The target is the acyl-CoA thioesterase YbgC from Marinilabiliaceae.

Target sequence: MSEENIDFRHQDSIQIRFNDIDGLGHVNNTTIQEYFDLGRLGYFNKVFDNNVNWSRFGAVVASIKTDFLAPVFLKESLVVKTKVKMIGDKSMQLIQHITDSEGVIKATCSSAMVGYDPNTHTSRVIPEDWRKRIGDLEGWE

Starting binder sequence: MIIYRQFYYPYEDPPFQKLVENGSEEEMIELLEEIRSYMDDDDGDEEAFEEAVEFVREYYKNQ

Co-folded model of the target and the binder:
Amino acid sequence: MSEENIDFRHQDSIQIRFNDIDGLGHVNNTTIQEYFDLGRLGYFNKVFDNNVNWSRFGAVVASIKTDFLAPVFLKESLVVKTKVKMIGDKSMQLIQHITDSEGVIKATCSSAMVGYDPNTHTSRVIPEDWRKRIGDLEGWE
Amino acid sequence: MIIYRQFYYPYEDPPFQKLVENGSEEEMIELLEEIRSYMDDDDGDEEAFEEAVEFVREYYKNQ
């Protein structure tokens, strides 16, 4: 279940903005999805030492499942935690949690990212240097 | 605690649509099977996988 103790080694702080709040007083679901997207961006910035050309990035999101577990309010302090759980041939599985300052999980996201050739718009095998860099970050043997 | 489930991307993400358009039916089905291996065995994930497969098959049926 998504609430298990997952060993996250990377997180990013989320600054909730006044305009993130809907008329019901909490962050809407579309904005929560954007926080997860920022988490993926922050994760790969770390993997590649902030040396990423995003206009030609070599992976794309192909599948997302998001669970919205509790409402988020303007005064809360959030972090998004991100990990690659495994790397397949042409894709990788990502797991993310958004938590408050007390560690309460507000939302979870499971996603698959596909290796992508931005010149031909085709899938491609996840490169060996990606596997090494991600493995180093995640502490894989 | 209120849980909201949301569908996943395979037919709503422009990059995935481009992968289908520029690949082959066989390659895309193999990719979807790999992605399926990351999913749970619940009915929602199975339905989403089947929808993605149907999208790929319909695209190539109309080519």

Nothing here has been tested in a laboratory: the structures and all effects on binding are computed.

Is there a predicted binding penalty from changing the binder's isoleucine 3 to phenylalanine, tyrosine 9 to tryptophan and aspartate 13 to tyrosine? Yes, a large one. Ile3 originally rests on the target's Asp67 and Tyr9 on its Val61 and Ile64, while Asp13 has no lasting contact. The candidate cannot be placed reliably. Larger rings may crowd the target's strand, but no single substitution can be blamed.

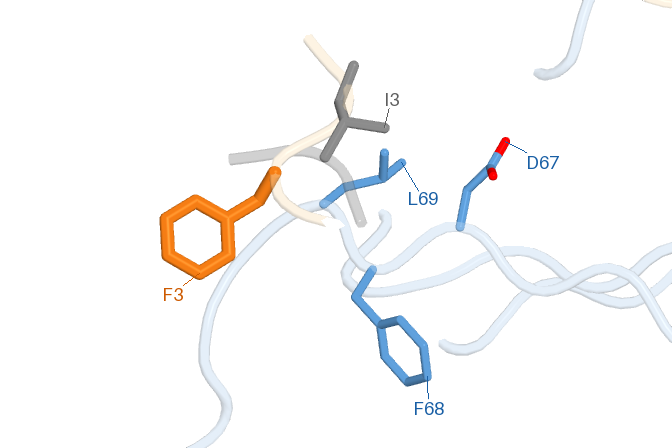
Isoleucine 3 to phenylalanine near target Asp67, Phe68 and Leu69, with the old side chain gray, the new one orange and target residues blue. Here and below, any dashes link polar atoms that lie close in one sampled model; the text goes by what most predictions agree on, which may be fewer bonds.

Suppose tyrosine 38 to arginine were present: would this be a poorer binder? Yes, it is predicted to be far poorer. The binder's Tyr38 lies against target Met86, Met92 and Gln93 and hydrogen-bonds to Gly88 and Ser91. Arginine leaves the binding position uncertain, probably because a flexible, charged side chain is ill suited to this partly greasy site.

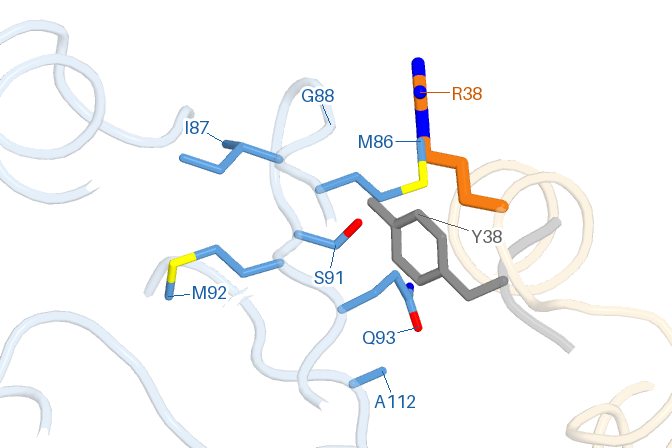
Tyrosine 38 to arginine, with target Met86, Ser91, Met92 and Gln93.

Is binding preserved with tyrosine 8 to methionine, proline 10 to tryptophan and glutamate 34 to glutamine? No, predicted binding drops sharply, and no dependable complex emerges. Of these binder residues, only Glu34 starts with steady contacts, hydrogen-bonding to the backbone of target Asp89, Lys90 and Ser91 and to the Ser91 side chain. Neutral glutamine may hold that loop less well, though the other substitutions could also be responsible.

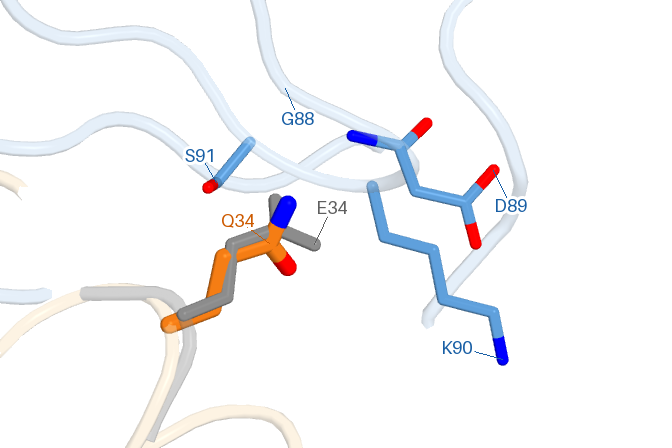
Glutamate 34 to glutamine beside target Gly88 through Ser91.

How does predicted affinity change with glutamate 34 to lysine? It falls steeply, and the model cannot settle on an arrangement. Reversing the charge might look attractive, since the binder's Glu34 sits near the target's negative Asp89. But lysine cannot accept hydrogen bonds as a carboxylate does, and the bonds to the target loop appear to outweigh that repulsion.

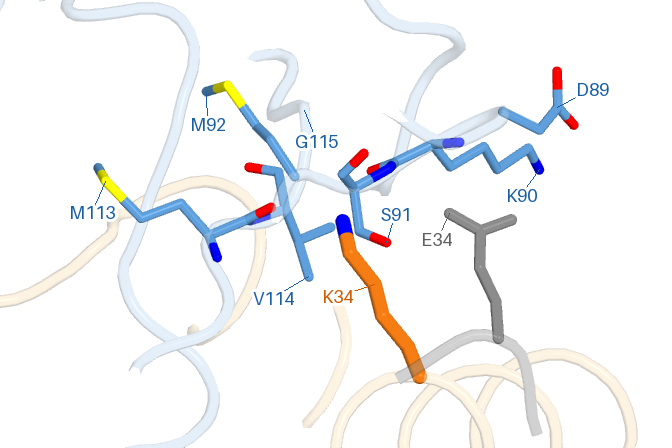
Glutamate 34 to lysine, with target Asp89, Lys90, Ser91 and Val114.

Is binding worse or better with arginine 5 to tyrosine? Worse, by prediction. Arg5, on the binder's strand, leans on target Lys65 despite their shared positive charge. Tyrosine finds no stable partner, the binder shifts, and its Tyr9 leaves target Val61 and Ile64. Arginine may help keep the strand aligned.

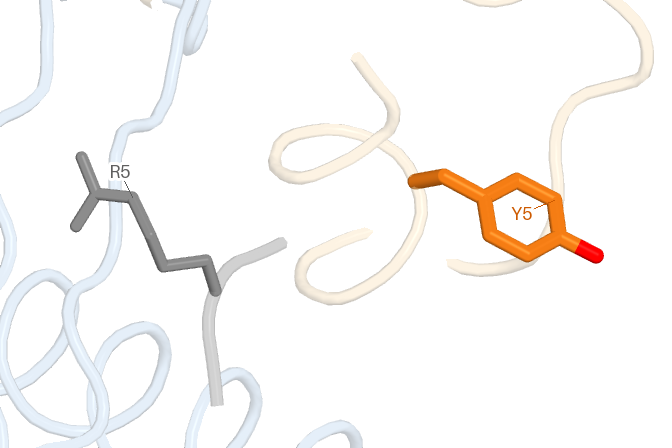
Arginine 5 to tyrosine on the binder.

Does binding pay a price for tyrosine 4 to phenylalanine, aspartate 13 to tyrosine and proline 15 to isoleucine? No, and it earns no predicted bonus either. The binder's residue 4 moves from grazing target Thr66 to packing and backbone bonding with Phe68. Its Tyr13 reaches target Ala62, and its Ile15 adds Tyr116 to the existing Val60 contact. However, binder Tyr9 loses target Val61 and Ile64, so gains and losses may cancel. The starting design remains the running best.

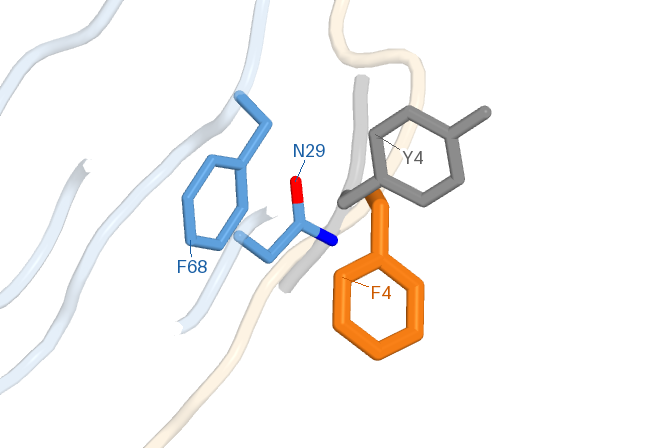
Tyrosine 4 to phenylalanine near target Asn29 and Phe68.

Would leucine 31 to alanine make this a poorer binder? Yes, much poorer in the prediction. Leu31, on the binder's second helix, sits against target Val114, and with alanine the docking becomes unreliable. A methyl group is probably too short to maintain this hydrophobic contact, and the binder's own helix packing may suffer too.

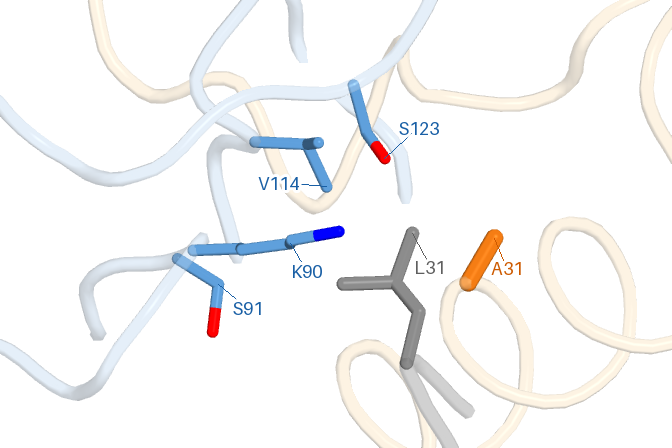
Leucine 31 to alanine, with target Lys90, Ser91, Val114 and Ser123.

Does binding hold up with arginine 5 to leucine? No, it is predicted to weaken. Leucine gives up target Lys65 and only brushes Ala62. The binder shifts again, pulling its Ile3 off target Asp67 and its Tyr9 off Val61 and Ile64. As with tyrosine, removing the like charge seems not to repay the loss of arginine's long, polar side chain.

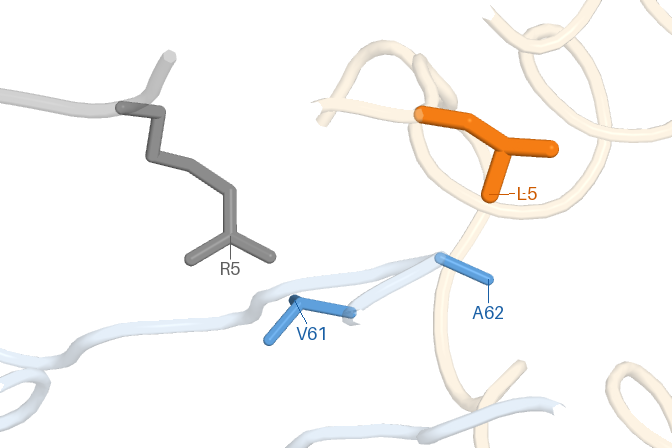
Arginine 5 to leucine near target Val61 and Ala62.

What happens to predicted affinity with isoleucine 2 to phenylalanine, glutamine 6 to methionine and tyrosine 38 to phenylalanine? It falls. The binder's Phe38 keeps the ring packing but, lacking a hydroxyl, loses the hydrogen bonds to target Gly88 and Ser91. Binder positions 2 and 6 have only faint contacts beforehand and gain nothing, while its Ile3, Arg5 and Tyr9 all lose some packing. The missing hydroxyl is a plausible cause, but it is not tested alone.

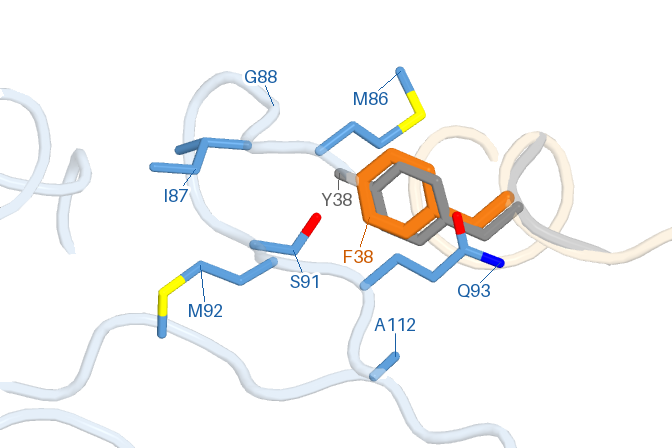
Tyrosine 38 to phenylalanine, with target Met86, Gly88, Ser91 and Gln93.

Is binding worse or better with leucine 19 to isoleucine, glutamate 34 to aspartate and tyrosine 38 to phenylalanine? It is predicted to be far worse, with no trustworthy placement. The binder's Leu19 normally nestles among target Val114, Tyr116, Thr122 and Ser123, where isoleucine's different branching may fit poorly. Aspartate shortens the reach toward the target loop and phenylalanine removes a hydroxyl bonded to it, so the causes cannot be separated.

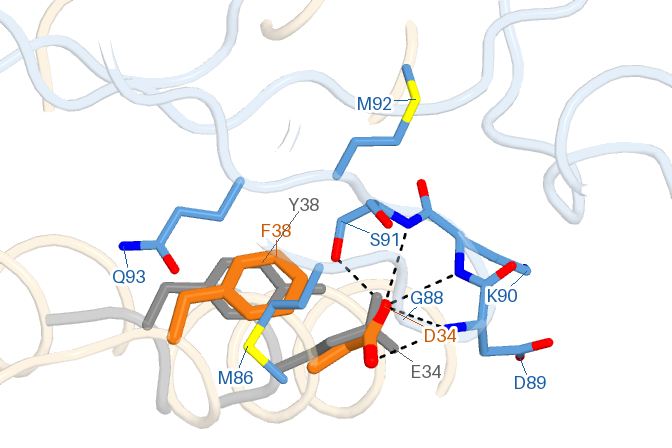
Tyrosine 38 to phenylalanine and glutamate 34 to aspartate, with target Met86 and Gly88 through Gln93.

Is there any penalty from methionine 1 to phenylalanine, tyrosine 4 to leucine and glutamate 34 to threonine? Yes, a heavy predicted one, and the complex is poorly defined. In the running best, binder Met1 rests on target Leu69 and binder Tyr4 only skims Thr66. Short, uncharged threonine probably cannot reproduce the loop bonds of Glu34, although its share of the loss is unknown.

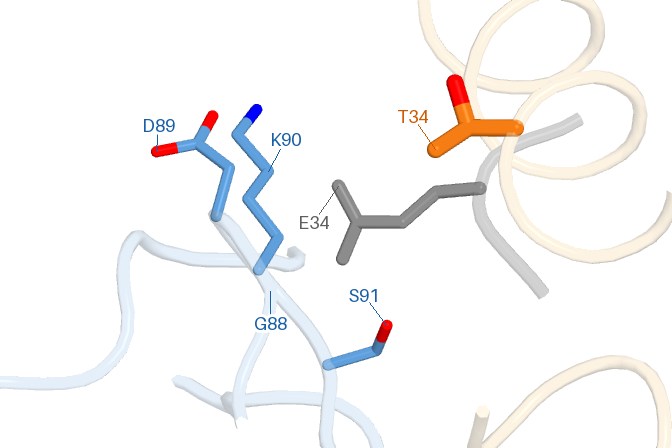
Glutamate 34 to threonine beside target Gly88 through Ser91.

Suppose the binder carried phenylalanine 16 to histidine: would it bind more poorly? No, it is predicted to do about as well as before. Phe16 just grazes target Ala62, whereas histidine packs against Val61 and hydrogen-bonds to its backbone. Binder Pro15 gains target Tyr116, but binder Leu19 loses Val114. The exchange appears even, and the substitution is not kept.

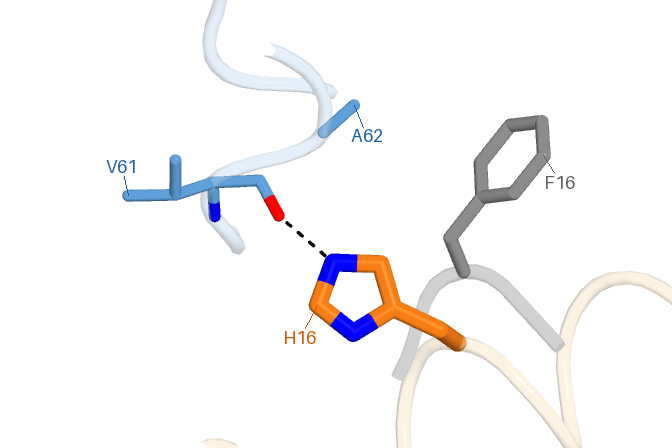
Phenylalanine 16 to histidine near target Val61 and Ala62.

Is binding preserved with methionine 1 to glycine, tyrosine 9 to phenylalanine and proline 10 to alanine? Preserved and improved, the model predicts. The binder's Ala10 packs on target Ala62 and forms a backbone hydrogen bond with it, where proline had no steady contact. Unlike proline, alanine has a backbone NH to donate, which may extend the pairing between strands. Binder residue 9 moves from target Val61 and Ile64 to Ser63, Gly1 keeps only a trace of the Leu69 contact, and Leu19 slips off Val114. The credit belongs to the three substitutions together, and this candidate becomes the running best.

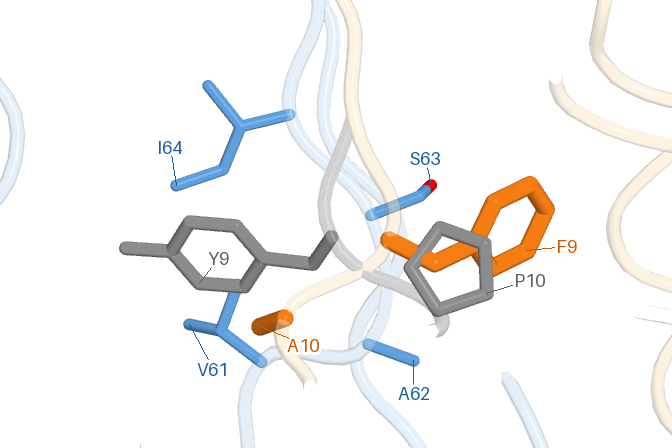
Tyrosine 9 to phenylalanine and proline 10 to alanine along target Val61 through Ile64.

How does predicted affinity respond to phenylalanine 7 to valine? It rises. The binder's Phe7 touches target Ile64 and Lys65, while valine touches only Lys65, so the contacts do not explain the gain. Valine's strong preference for strands may steady this segment. The substitution joins the running best.

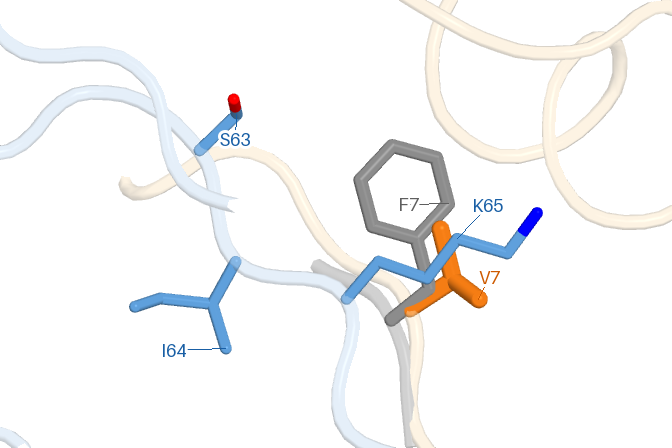
Phenylalanine 7 to valine beside target Ser63, Ile64 and Lys65.

Is binding worse or better with glycine 1 to phenylalanine, leucine 31 to glutamate and tyrosine 38 to asparagine? Far worse in the prediction, which yields no reliable structure for the pair. Binder Gly1 hardly meets the target, but Leu31 covers target Lys90 and Val114, and Tyr38 spans Met86, Ser91 through Gln93 and Ala112. Putting a charge at 31 and a small amide at 38 probably spoils both patches, though neither effect is isolated.

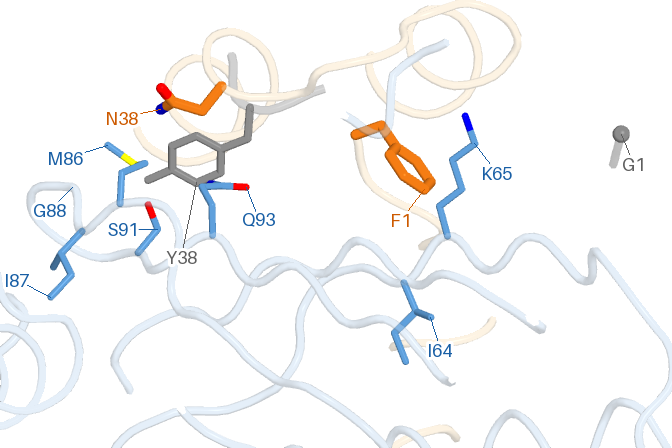
Tyrosine 38 to asparagine and glycine 1 to phenylalanine, with target Ile64, Lys65, Met86 and Gln93.

Does aspartate 40 to glutamate carry a binding penalty? Yes, one is predicted. In the running best, the binder's Asp40 forms a salt bridge with target Lys65, which glutamate scarcely touches. The extra methylene seems to misplace the charge, and a new hydrogen bond from binder Asn22 to the backbone of target His121 does not compensate.

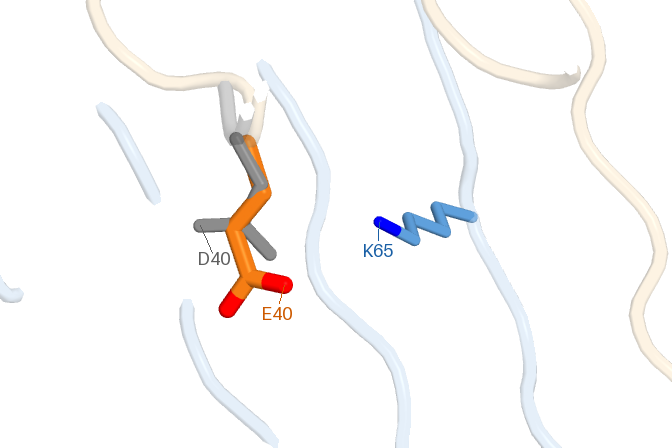
Aspartate 40 to glutamate near target Lys65.

Would tyrosine 38 to glycine leave a poorer binder? Yes, by prediction. The ring's packing and the hydroxyl's bonds vanish, leaving faint contact with target Lys85 and Gln93. Binder Leu31 loses target Lys90 and binder Glu34 loses its packing on Gly88, although Ile35 gains a hydrogen bond to Gln93. The binder still docks, suggesting that an empty site is tolerated more readily than an arginine, though that was tried in an earlier design.

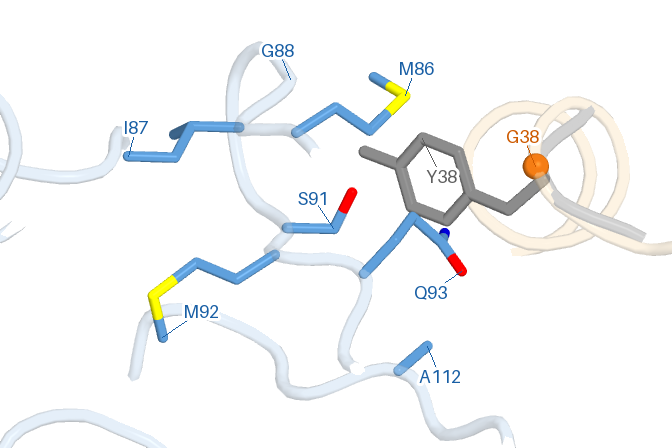
Tyrosine 38 to glycine, with target Met86, Ser91, Gln93 and Ala112.

The best design overall combines methionine 1 to glycine, phenylalanine 7 to valine, tyrosine 9 to phenylalanine and proline 10 to alanine, and is predicted to bind far better than the start.

Final binder sequence: GIIYRQVYFAYEDPPFQKLVENGSEEEMIELLEEIRSYMDDDDGDEEAFEEAVEFVREYYKNQ

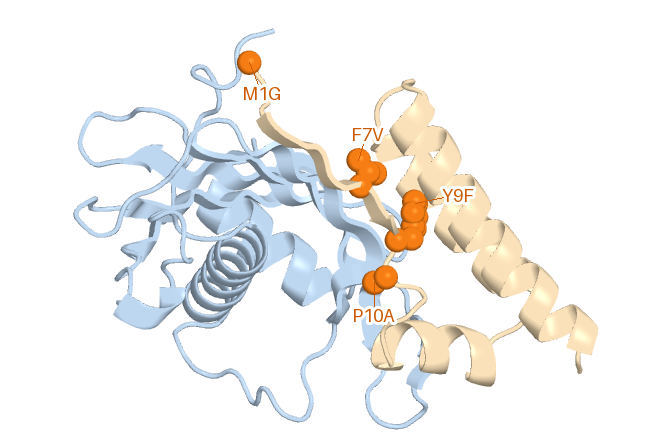
The final complex, with the target pale blue, the binder pale orange and the substituted side chains as orange spheres.

What, then, does this target want from a binder? The predictions favor a strand whose backbone pairs with target Ala62, Ile64, Thr66 and Phe68. They favor valine at binder position 7, alanine at 10 alongside phenylalanine at 9, and arginine at 5, which in the final design forms a salt bridge with target Asp67.

On the binder's helices, they favor leucines at 19 and 31 around target Val114, glutamate at 34 to hydrogen-bond with the Asp89 to Ser91 loop, and tyrosine at 38 for both packing and hydrogen bonding. Binder aspartates 40, 42 and 45 complement target Lys65.

The predictions argue against shrinking the binder's Leu31, replacing its Tyr38, lengthening its Asp40, or replacing its Glu34 or Arg5 merely to remove a nearby like charge.